Our target is the sulfurtransferase complex subunit TusB from Alteromonas.

Here is its sequence: MLINITQAKLDTRQKTLITAALLHNATTSIVFSGDGAYAHVVEQAFLAECVSKSNAESVLHVHVIKEDATARGVTLSQAVNPLDYQGFAALTSTFNQMVTF

Here is the starting antibody Fv, with each chain numbered sequentially: VH: EVKLVESGGGLVAPGGSLKLSCAASGFTFSNYDLSWVRQTPEKRLEWVAYISNNGLEIYYPDTVKGRFTISRDNAKNTLYLQMSSLKSEDTAIYYCIRSALKTAYWGQGTTLTVSS VL: DVLMTQTPLSLPVSLGDQASISCRSSQTLLLYETLNLLEWYLQKPGQSPKLLIYRASNRASGVPDRFSGSGSGTDFTLKISRVEAEDLGVYYCFQSLYYPYTFGGGTKLEIK

A model of the two together, with the target as the first chain:
Amino acid sequence: MLINITQAKLDTRQKTLITAALLHNATTSIVFSGDGAYAHVVEQAFLAECVSKSNAESVLHVHVIKEDATARGVTLSQAVNPLDYQGFAALTSTFNQMVTF
Amino acid sequence: EVKLVESGGGLVAPGGSLKLSCAASGFTFSNYDLSWVRQTPEKRLEWVAYISNNGLEIYYPDTVKGRFTISRDNAKNTLYLQMSSLKSEDTAIYYCIRSALKTAYWGQGTTLTVSS
Amino acid sequence: DVLMTQTPLSLPVSLGDQASISCRSSQTLLLYETLNLLEWYLQKPGQSPKLLIYRASNRASGVPDRFSGSGSGTDFTLKISRVEAEDLGVYYCFQSLYYPYTFGGGTKLEIK
Repeated sequence: MLINITQAKLDTRQKTLITAALLHNATTSIVFSGDGAYAHVVEQAFLAECVSKSNAESVLHVHVIKEDATARGVTLSQAVNPLDYQGFAALTSTFNQMVTF
Repeated sequence: EVKLVESGGGLVAPGGSLKLSCAASGFTFSNYDLSWVRQTPEKRLEWVAYISNNGLEIYYPDTVKGRFTISRDNAKNTLYLQMSSLKSEDTAIYYCIRSALKTAYWGQGTTLTVSS
Repeated sequence: DVLMTQTPLSLPVSLGDQASISCRSSQTLLLYETLNLLEWYLQKPGQSPKLLIYRASNRASGVPDRFSGSGSGTDFTLKISRVEAEDLGVYYCFQSLYYPYTFGGGTKLEIK
């Protein structure tokens, strides 16, 4: 499942949906795009929880759109694999399901 | 049972090329990121290549960048390492690695020797 | 590159002793300010390395509770409360926060 986050913060309902995706999918990718670049920094405690709760059969990848982070002055974590817009398009083609917040 | 079996090692002259394979079974191959790690004769462990589950993210250290190419065939459950411009420093046992956040599985290794 | 420094290089022990192995990184290994992306591996003679500890302090499945990991940021310790013959081999620390991923130089645990 691909989860595209475009909002600067996540609410409790959105966090519950992300947690459910991690539990029910073998692979989950989270992409922070647009104002979602802020959420990558703001929601670090939740992201740490996601990493800690992932099991041996659940693969989690976290990405941020490089142009969106640069435009907003957001420092990229090395644990986040930055994408350009071409990389984002390629990533979306590998998933059957995408949810946007 | 998770199983990773490396093959294709051997003796190669400096400047030569060799392609390693890793046959995988016992898990859904396309769900997992994979790596190659080598162990030198001095027993040092060195990570040499990474490829994501979908093949879109590939990383190398500078020591092998431009000379080594990691690839995967998810239809054949096989990981590859194409090596060129080989140097004596590339002499090592090469391991195929499946990583997840809480587990790592290593193959038995295949030996590359680069010598004249 | 992140330098991973292990001490000691060789650790002779008697069976039943406590053993302690140190790993120091040249950069902090904290992901999201809380998760240390540091692992410990054991390579027994003639075998591939096996994961013992992930995220600095969590035992991998099937690893005995006599193994414990501790530390945070740049300084990490692996402890074995009572060494058994099956624990002999080379221990490696490993970081997976920064590309390129890097290993420590290894610590050989051996019987006196």

Every structure and every change in binding you will hear about is computed, and none is measured.

We begin with a candidate combining VH Leu56Ser, VL Leu97Val and VL Tyr99Phe. The leucines rest against the target's Ala90 and Ala79, respectively, while the tyrosine grazes its Asn81. Predicted affinity is severely compromised, and no reliable bound structure emerges. Shrinking both leucines may remove useful hydrophobic surface, though we cannot apportion the blame.

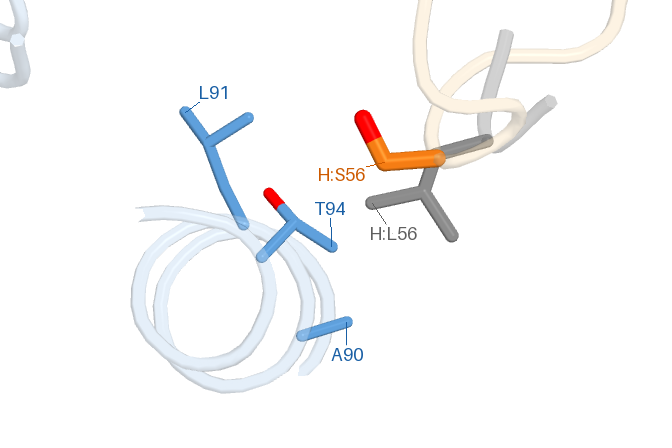
Here is VH Leu56Ser beside the target's Ala90, Leu91 and Thr94, with the old side chain gray, the new one orange and the target's residues blue. Dashes in these pictures mark polar contacts in a single prediction; some don't hold up in repeat predictions, and the text doesn't count them.

Now take VH Arg98Met with VL Leu35Ser. The arginine skirts the target's Ala56 and Glu57, and the leucine lies against Ala48 and Val51 on a target helix. According to the prediction, this variant binds far worse than the running best, still our starting design. Its placement is uncertain, but we may be losing both a positive charge near an acid and a nonpolar cover for the helix.

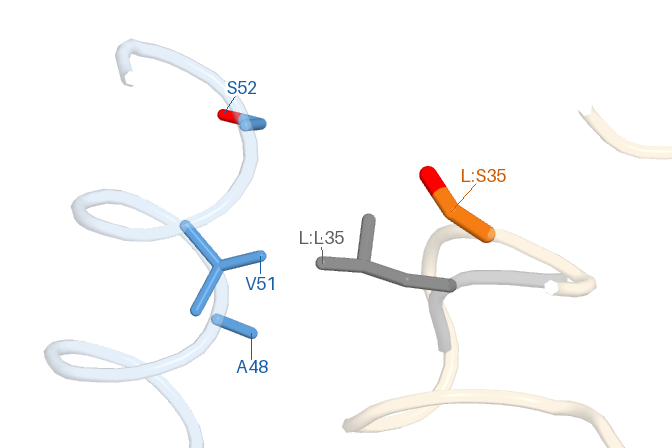
VL Leu35Ser is shown with the target's Ala48, Val51 and Ser52.

Next come VH Asp33Leu, Tyr50Ser and Leu56Val. The aspartate hydrogen-bonds to the target's His61, the tyrosine brushes that histidine, and the leucine meets the target's Ala90. If we make these mutations, binding is likely to be much poorer. There is no dependable structure to inspect, but leucine's side chain cannot supply the aspartate's hydrogen bond, which is one plausible cost.

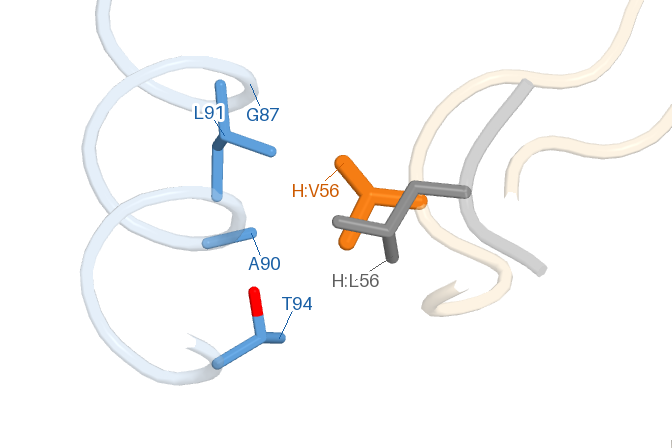
VH Leu56Val is shown with the target's Gly87, Ala90, Leu91 and Thr94.

Consider VH Asp33Glu, Tyr59Met and Lys102Arg. The aspartate bonds to the target's His61, and the tyrosine just reaches its Asn81. The lysine hydrogen-bonds to the target backbone at Ser52 and Ser54 and leans on the target's Asn55. Predicted affinity falls steeply, with no settled binding arrangement. Both charges are preserved, so length and shape may matter here, unless losing the tyrosine is responsible.

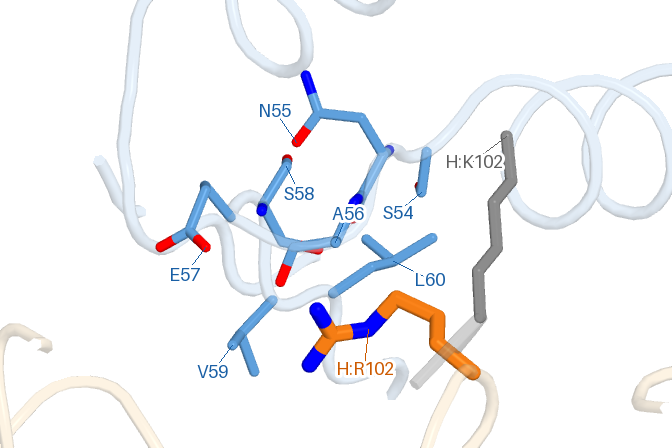
VH Lys102Arg is overlaid on the earlier design's pose, beside target residues Ser54 through Leu60.

We turn to VL Thr34Lys and Leu35Met. The threonine grazes the target's Ala48, while the leucine covers its Ala48 and Val51. The prediction has this variant binding far worse than the running best, and cannot place it convincingly. Methionine stays hydrophobic, but perhaps the helix prefers leucine's branched shape, or the incoming lysine fits poorly.

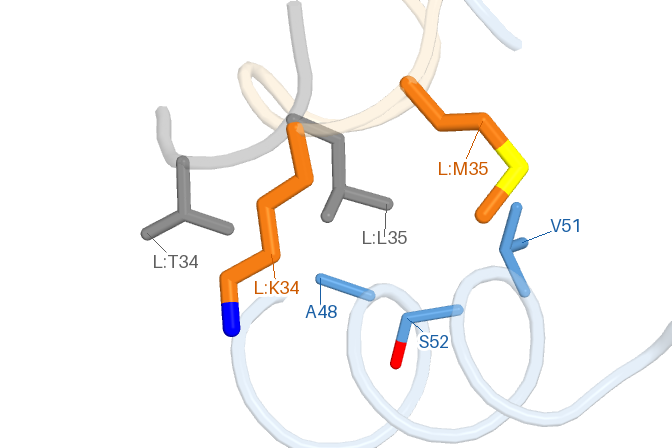
VL Leu35Met and Thr34Lys appear with the target's Ala48, Val51 and Ser52.

Our next candidate pairs VH Asn31Asp with VL Tyr99Gln. The asparagine sits against the target's Ala26 and Thr27, and the tyrosine has only that glancing contact with the target's Asn81. With these mutations, binding is likely to be better, and this becomes the running best. The aspartate stays against the target's Ala26 and gains a hydrogen bond to its Thr27, made through backbone. The glutamine has no lasting target contact. The new bond may help anchor the VH loop, but neither mutation is tested alone.

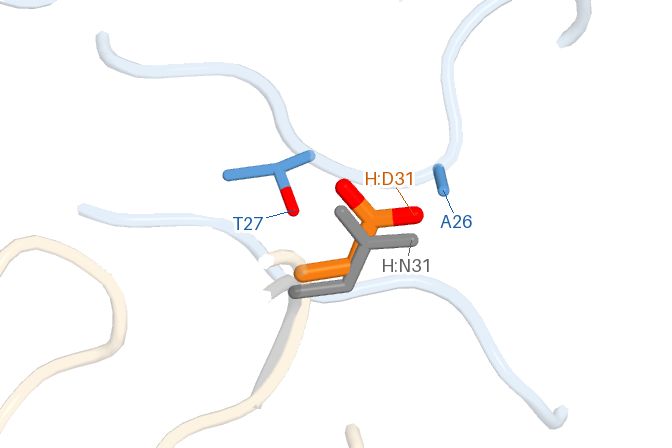
VH Asn31Asp is shown with the target's Ala26 and Thr27.

Onto that design we put VH Tyr32Phe, VH Leu101Phe and VL Tyr32His. VH Tyr32 contacts the target's Glu57 and Val59, hydrogen-bonding to the glutamate's backbone. VH Leu101 lies against the target's Ser58 and Leu60, pairing backbones with the serine. VL Tyr32 covers the target's Gln44, Leu47 and Ala48. Predicted affinity is badly compromised, and the docking is unresolved. A missing hydroxyl, a bulkier loop residue and a smaller, more polar ring could each contribute.

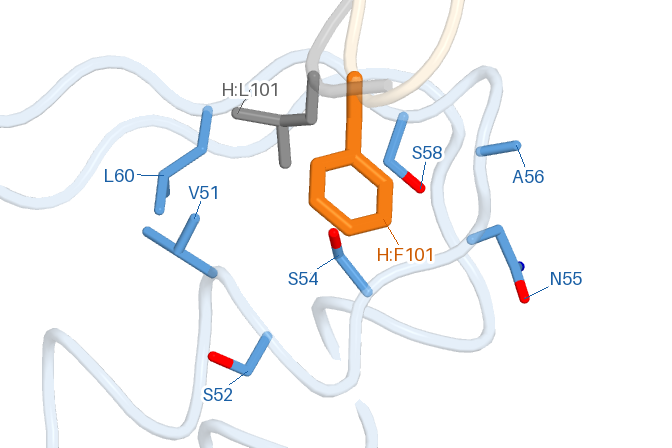
VH Leu101Phe is overlaid on the earlier design's pose, near the target's Val51, Ser58 and Leu60.

Now look at VL Leu31Val with VL Tyr32Asp. The leucine only skims the target's Ala79, while the tyrosine spans its Gln44, Leu47 and Ala48. This variant is predicted to bind far worse than the running best, with no trustworthy bound structure. Putting a small charged group where a broad ring meets a largely nonpolar patch is the likelier problem.

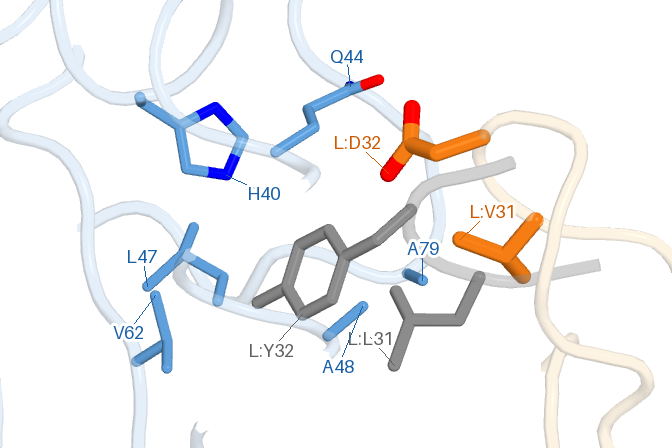
VL Tyr32Asp and Leu31Val are overlaid on the earlier design's pose, near the target's Gln44, Leu47, Ala48 and Ala79.

What about VH Asn53Val and Glu57Tyr? The asparagine lightly touches the target's Thr27 and His61, and the glutamate now only grazes its His63 and Asn81. If we make this pair, binding is likely to be much poorer. No clear binding arrangement emerges, and such faint original contacts do not explain the loss.

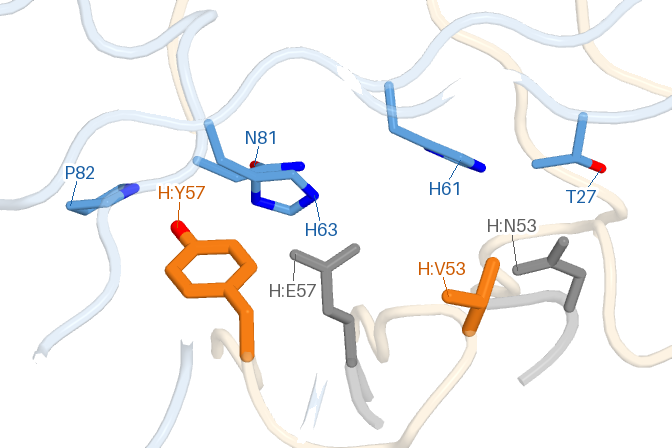
VH Glu57Tyr and Asn53Val appear with the target's Thr27, His61, His63 and Asn81.

Next we combine VH Asn54His, VH Ser99Arg and VL Leu31Ile. The asparagine rests on the target's Thr94, while the serine and leucine skim its Val59 and Ala79, respectively. Predicted affinity is improved, so all three mutations go forward. The histidine reaches the target's Leu91 as well as Thr94, the isoleucine settles against the target's Ala79, and the arginine remains marginal. Elsewhere, VH Tyr105 gains a hydrogen bond to the target's Glu57, VL Tyr32 reaches its Ala79, and VL Leu97 meets its Gln78. A closer fit across both chains probably explains the gain.

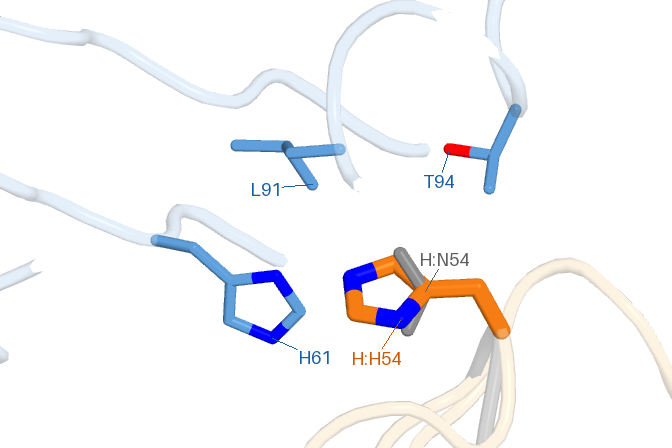
VH Asn54His is shown with the target's His61, Leu91 and Thr94.

From there we try VH Leu101Met and VL Arg55Lys. The leucine still lies along the target's Ser58 and Leu60, and the arginine leans on its Val51. According to the prediction, this variant binds worse than the running best. Yet the methionine keeps the backbone bond to the target's Ser58, adds one to its Ala56, and contacts its Val51, Ser54 and Leu60. The lysine still meets that valine. These contacts do not account for the decline, so reaching more residues is no guarantee of a better design.

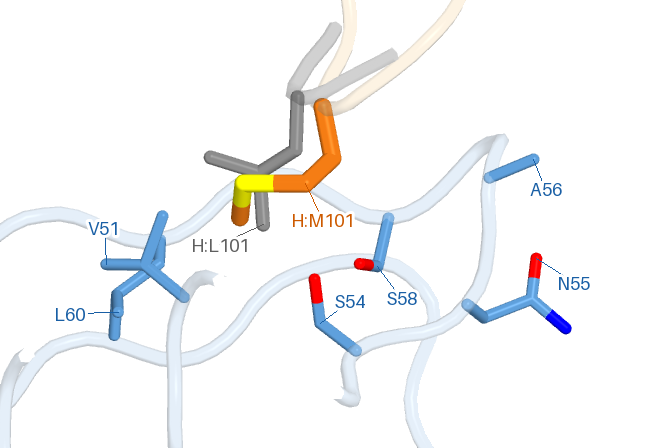
VH Leu101Met is shown with the target's Val51, Ser54, Ala56, Ser58 and Leu60.

Here are VH Asp33Tyr, Asn53His and Leu56Phe. The aspartate bonds to the target's His61, the asparagine brushes its Thr27 and His61, and the leucine lies against its Ala90 and Thr94. With these mutations, binding is likely to be far poorer, and we get no credible complex. Introducing three rings may crowd the site while also sacrificing the aspartate's bond.

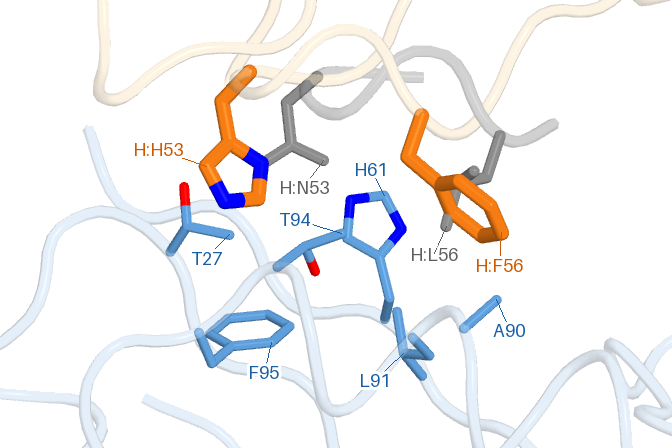
VH Leu56Phe and Asn53His appear with the target's Thr27, His61, Ala90, Leu91, Thr94 and Phe95.

Now we pair VH Glu57Gln with VL Ile31Val. In the running best, the glutamate hydrogen-bonds to the target's Asn81, and the isoleucine touches its Ala79. Predicted affinity is improved, and we keep both mutations. The glutamine only grazes the target's His63 and Asn81, while the valine holds the alanine contact. VH Tyr32 picks up the target's Ala26, and VL Tyr32 lets go of its Ala48. The contacts offer no clear explanation. Valine's success here does suggest that the aspartate was the trouble in the earlier VL Leu31Val and Tyr32Asp pair.

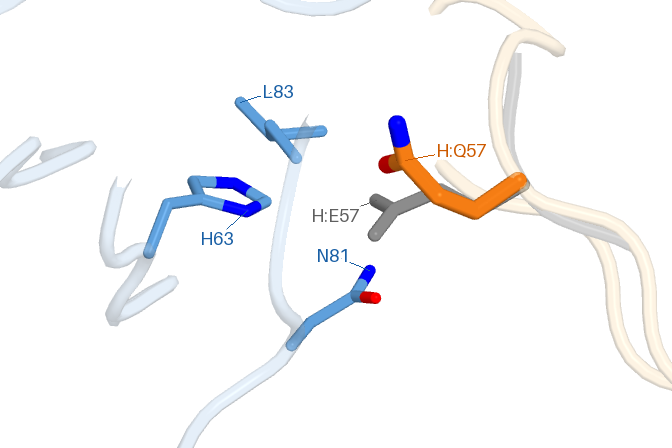
VH Glu57Gln is shown with the target's His63, Asn81 and Leu83.

Take VH Tyr32Asn with VL Arg55Thr. The tyrosine contacts the target's Ala26 and Val59 and bonds to the backbone of its Glu57, while the arginine rests on its Val51. The prediction puts binding far below that of the running best. The asparagine makes only glancing contacts, and the threonine has no steady partner. VH Thr103 also loses its hold on the target's Ala56 and its bond to the target's Glu57, despite some new contacts elsewhere. Both replacements seem too short for their jobs.

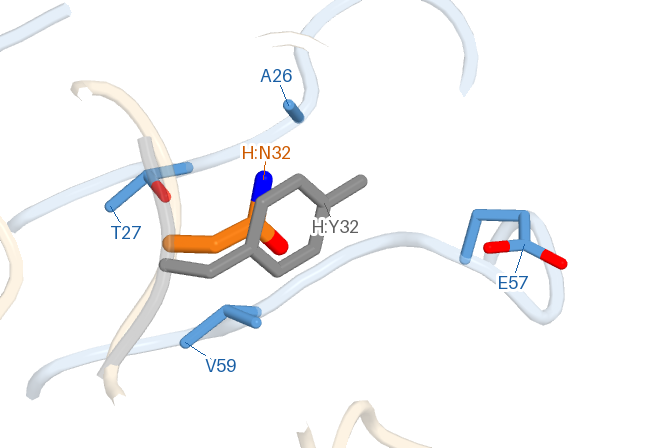
VH Tyr32Asn is shown with the target's Ala26, Thr27, Glu57 and Val59.

We move to VL Tyr32Asn and Leu97Ile. The tyrosine now spans the target's Gln44, Leu47 and Ala79, and the leucine meets its Gln78 and Ala79. If we make these mutations, binding is likely to be much poorer, with no reliable placement. Like histidine and aspartate before it, asparagine probably cannot cover tyrosine's patch, though the isoleucine may share the blame.

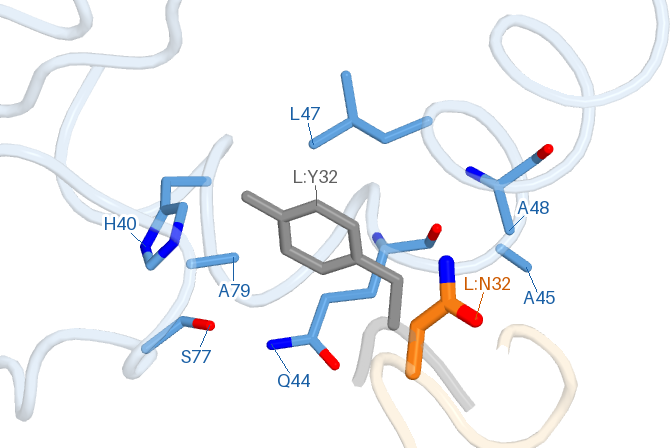
VL Tyr32Asn is overlaid on the earlier design's pose, near the target's Gln44, Leu47, Ala48 and Ala79.

Consider VH Tyr32His, VL Val31Asn and VL Tyr98Asp. The VH tyrosine engages the target's Ala26, Glu57 and Val59, the valine touches its Ala79, and the VL tyrosine lies against its Gln78. Predicted affinity is severely compromised. The asparagine keeps its contact, but the histidine and aspartate only brush their partners. VH Thr103 again loses its bond to the target's Glu57, and VL Tyr32 and Leu97 leave the target's Ala79. Giving up both tyrosines probably loosens the fit in both chains.

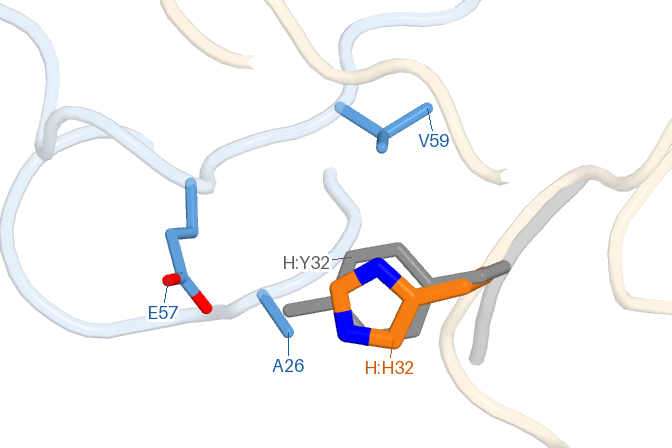
VH Tyr32His is shown with the target's Ala26, Glu57 and Val59.

Now take VH Ala100Gly and VL Val31Leu. The alanine sits against the target's Glu57, and the valine against its Ala79. According to the prediction, this variant binds far worse than the running best. The leucine keeps its contact, but the glycine merely grazes the target's Ser58. VH Lys102 loses its backbone bond to the target's Ala56, and VH Thr103 abandons the target's Glu57 to bond with that alanine's backbone. Glycine's flexibility may unsettle the loop, although the leucine could contribute too.

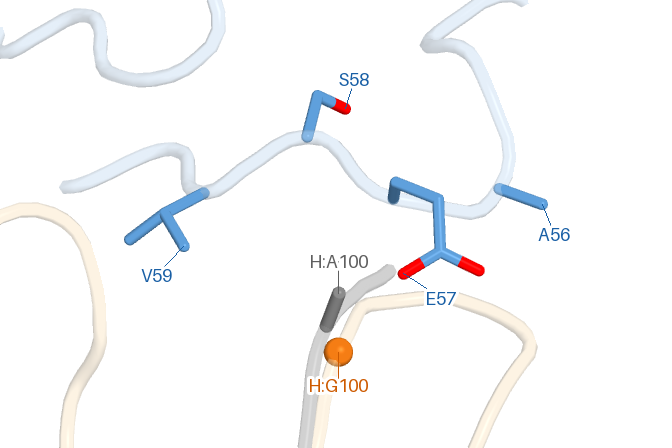
VH Ala100Gly is shown with the target's Ala56, Glu57, Ser58 and Val59.

Our overall best therefore carries VH Asn31Asp, Asn54His, Glu57Gln and Ser99Arg, with VL Leu31Val and Tyr99Gln. It is predicted to bind far better than the starting design, through a confidently modelled interface.

Here is its sequence: VH: EVKLVESGGGLVAPGGSLKLSCAASGFTFSDYDLSWVRQTPEKRLEWVAYISNHGLQIYYPDTVKGRFTISRDNAKNTLYLQMSSLKSEDTAIYYCIRRALKTAYWGQGTTLTVSS VL: DVLMTQTPLSLPVSLGDQASISCRSSQTLLVYETLNLLEWYLQKPGQSPKLLIYRASNRASGVPDRFSGSGSGTDFTLKISRVEAEDLGVYYCFQSLYQPYTFGGGTKLEIK

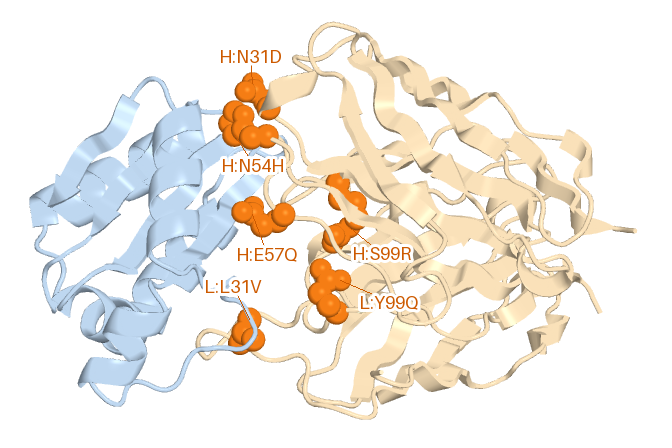
The final complex shows the target in pale blue and the binder in pale orange, with side chains that differ from the start as orange spheres.

So what does this target want? Since our mutations always come in groups, treat each preference as an inference. The predictions favor a precise grip on the target's Ser52 to Leu60 stretch. Its Glu57 takes a salt bridge from VH Arg98, hydrogen bonds from VH Thr103 and Tyr105, and a backbone bond from VH Tyr32. VH Ala100 and Leu101 fit alongside, while VH Lys102 bonds to the target backbone.

Around that center, the predictions favor short acids at VH 31 and 33, facing the target's Thr27 and His61. They favor VH His54 and Leu56 against the target's Ala90 to Phe95 region, with neutral glutamine at VH 57. On the VL side, they favor the broad ring of Tyr32, with Leu35 and Arg55, along the target's Gln44 to Val51 helix. Nonpolar VL Val31 and Leu97, joined by VL Tyr98, cover the target's Gln78 and Ala79.

The predictions argue against trading the contacting tyrosines for smaller polar residues, crowding the region around the target's His61, or putting glycine at VH 100. Even swaps that preserve charge or hydrophobicity deserve caution, because this target appears to care about shape as well.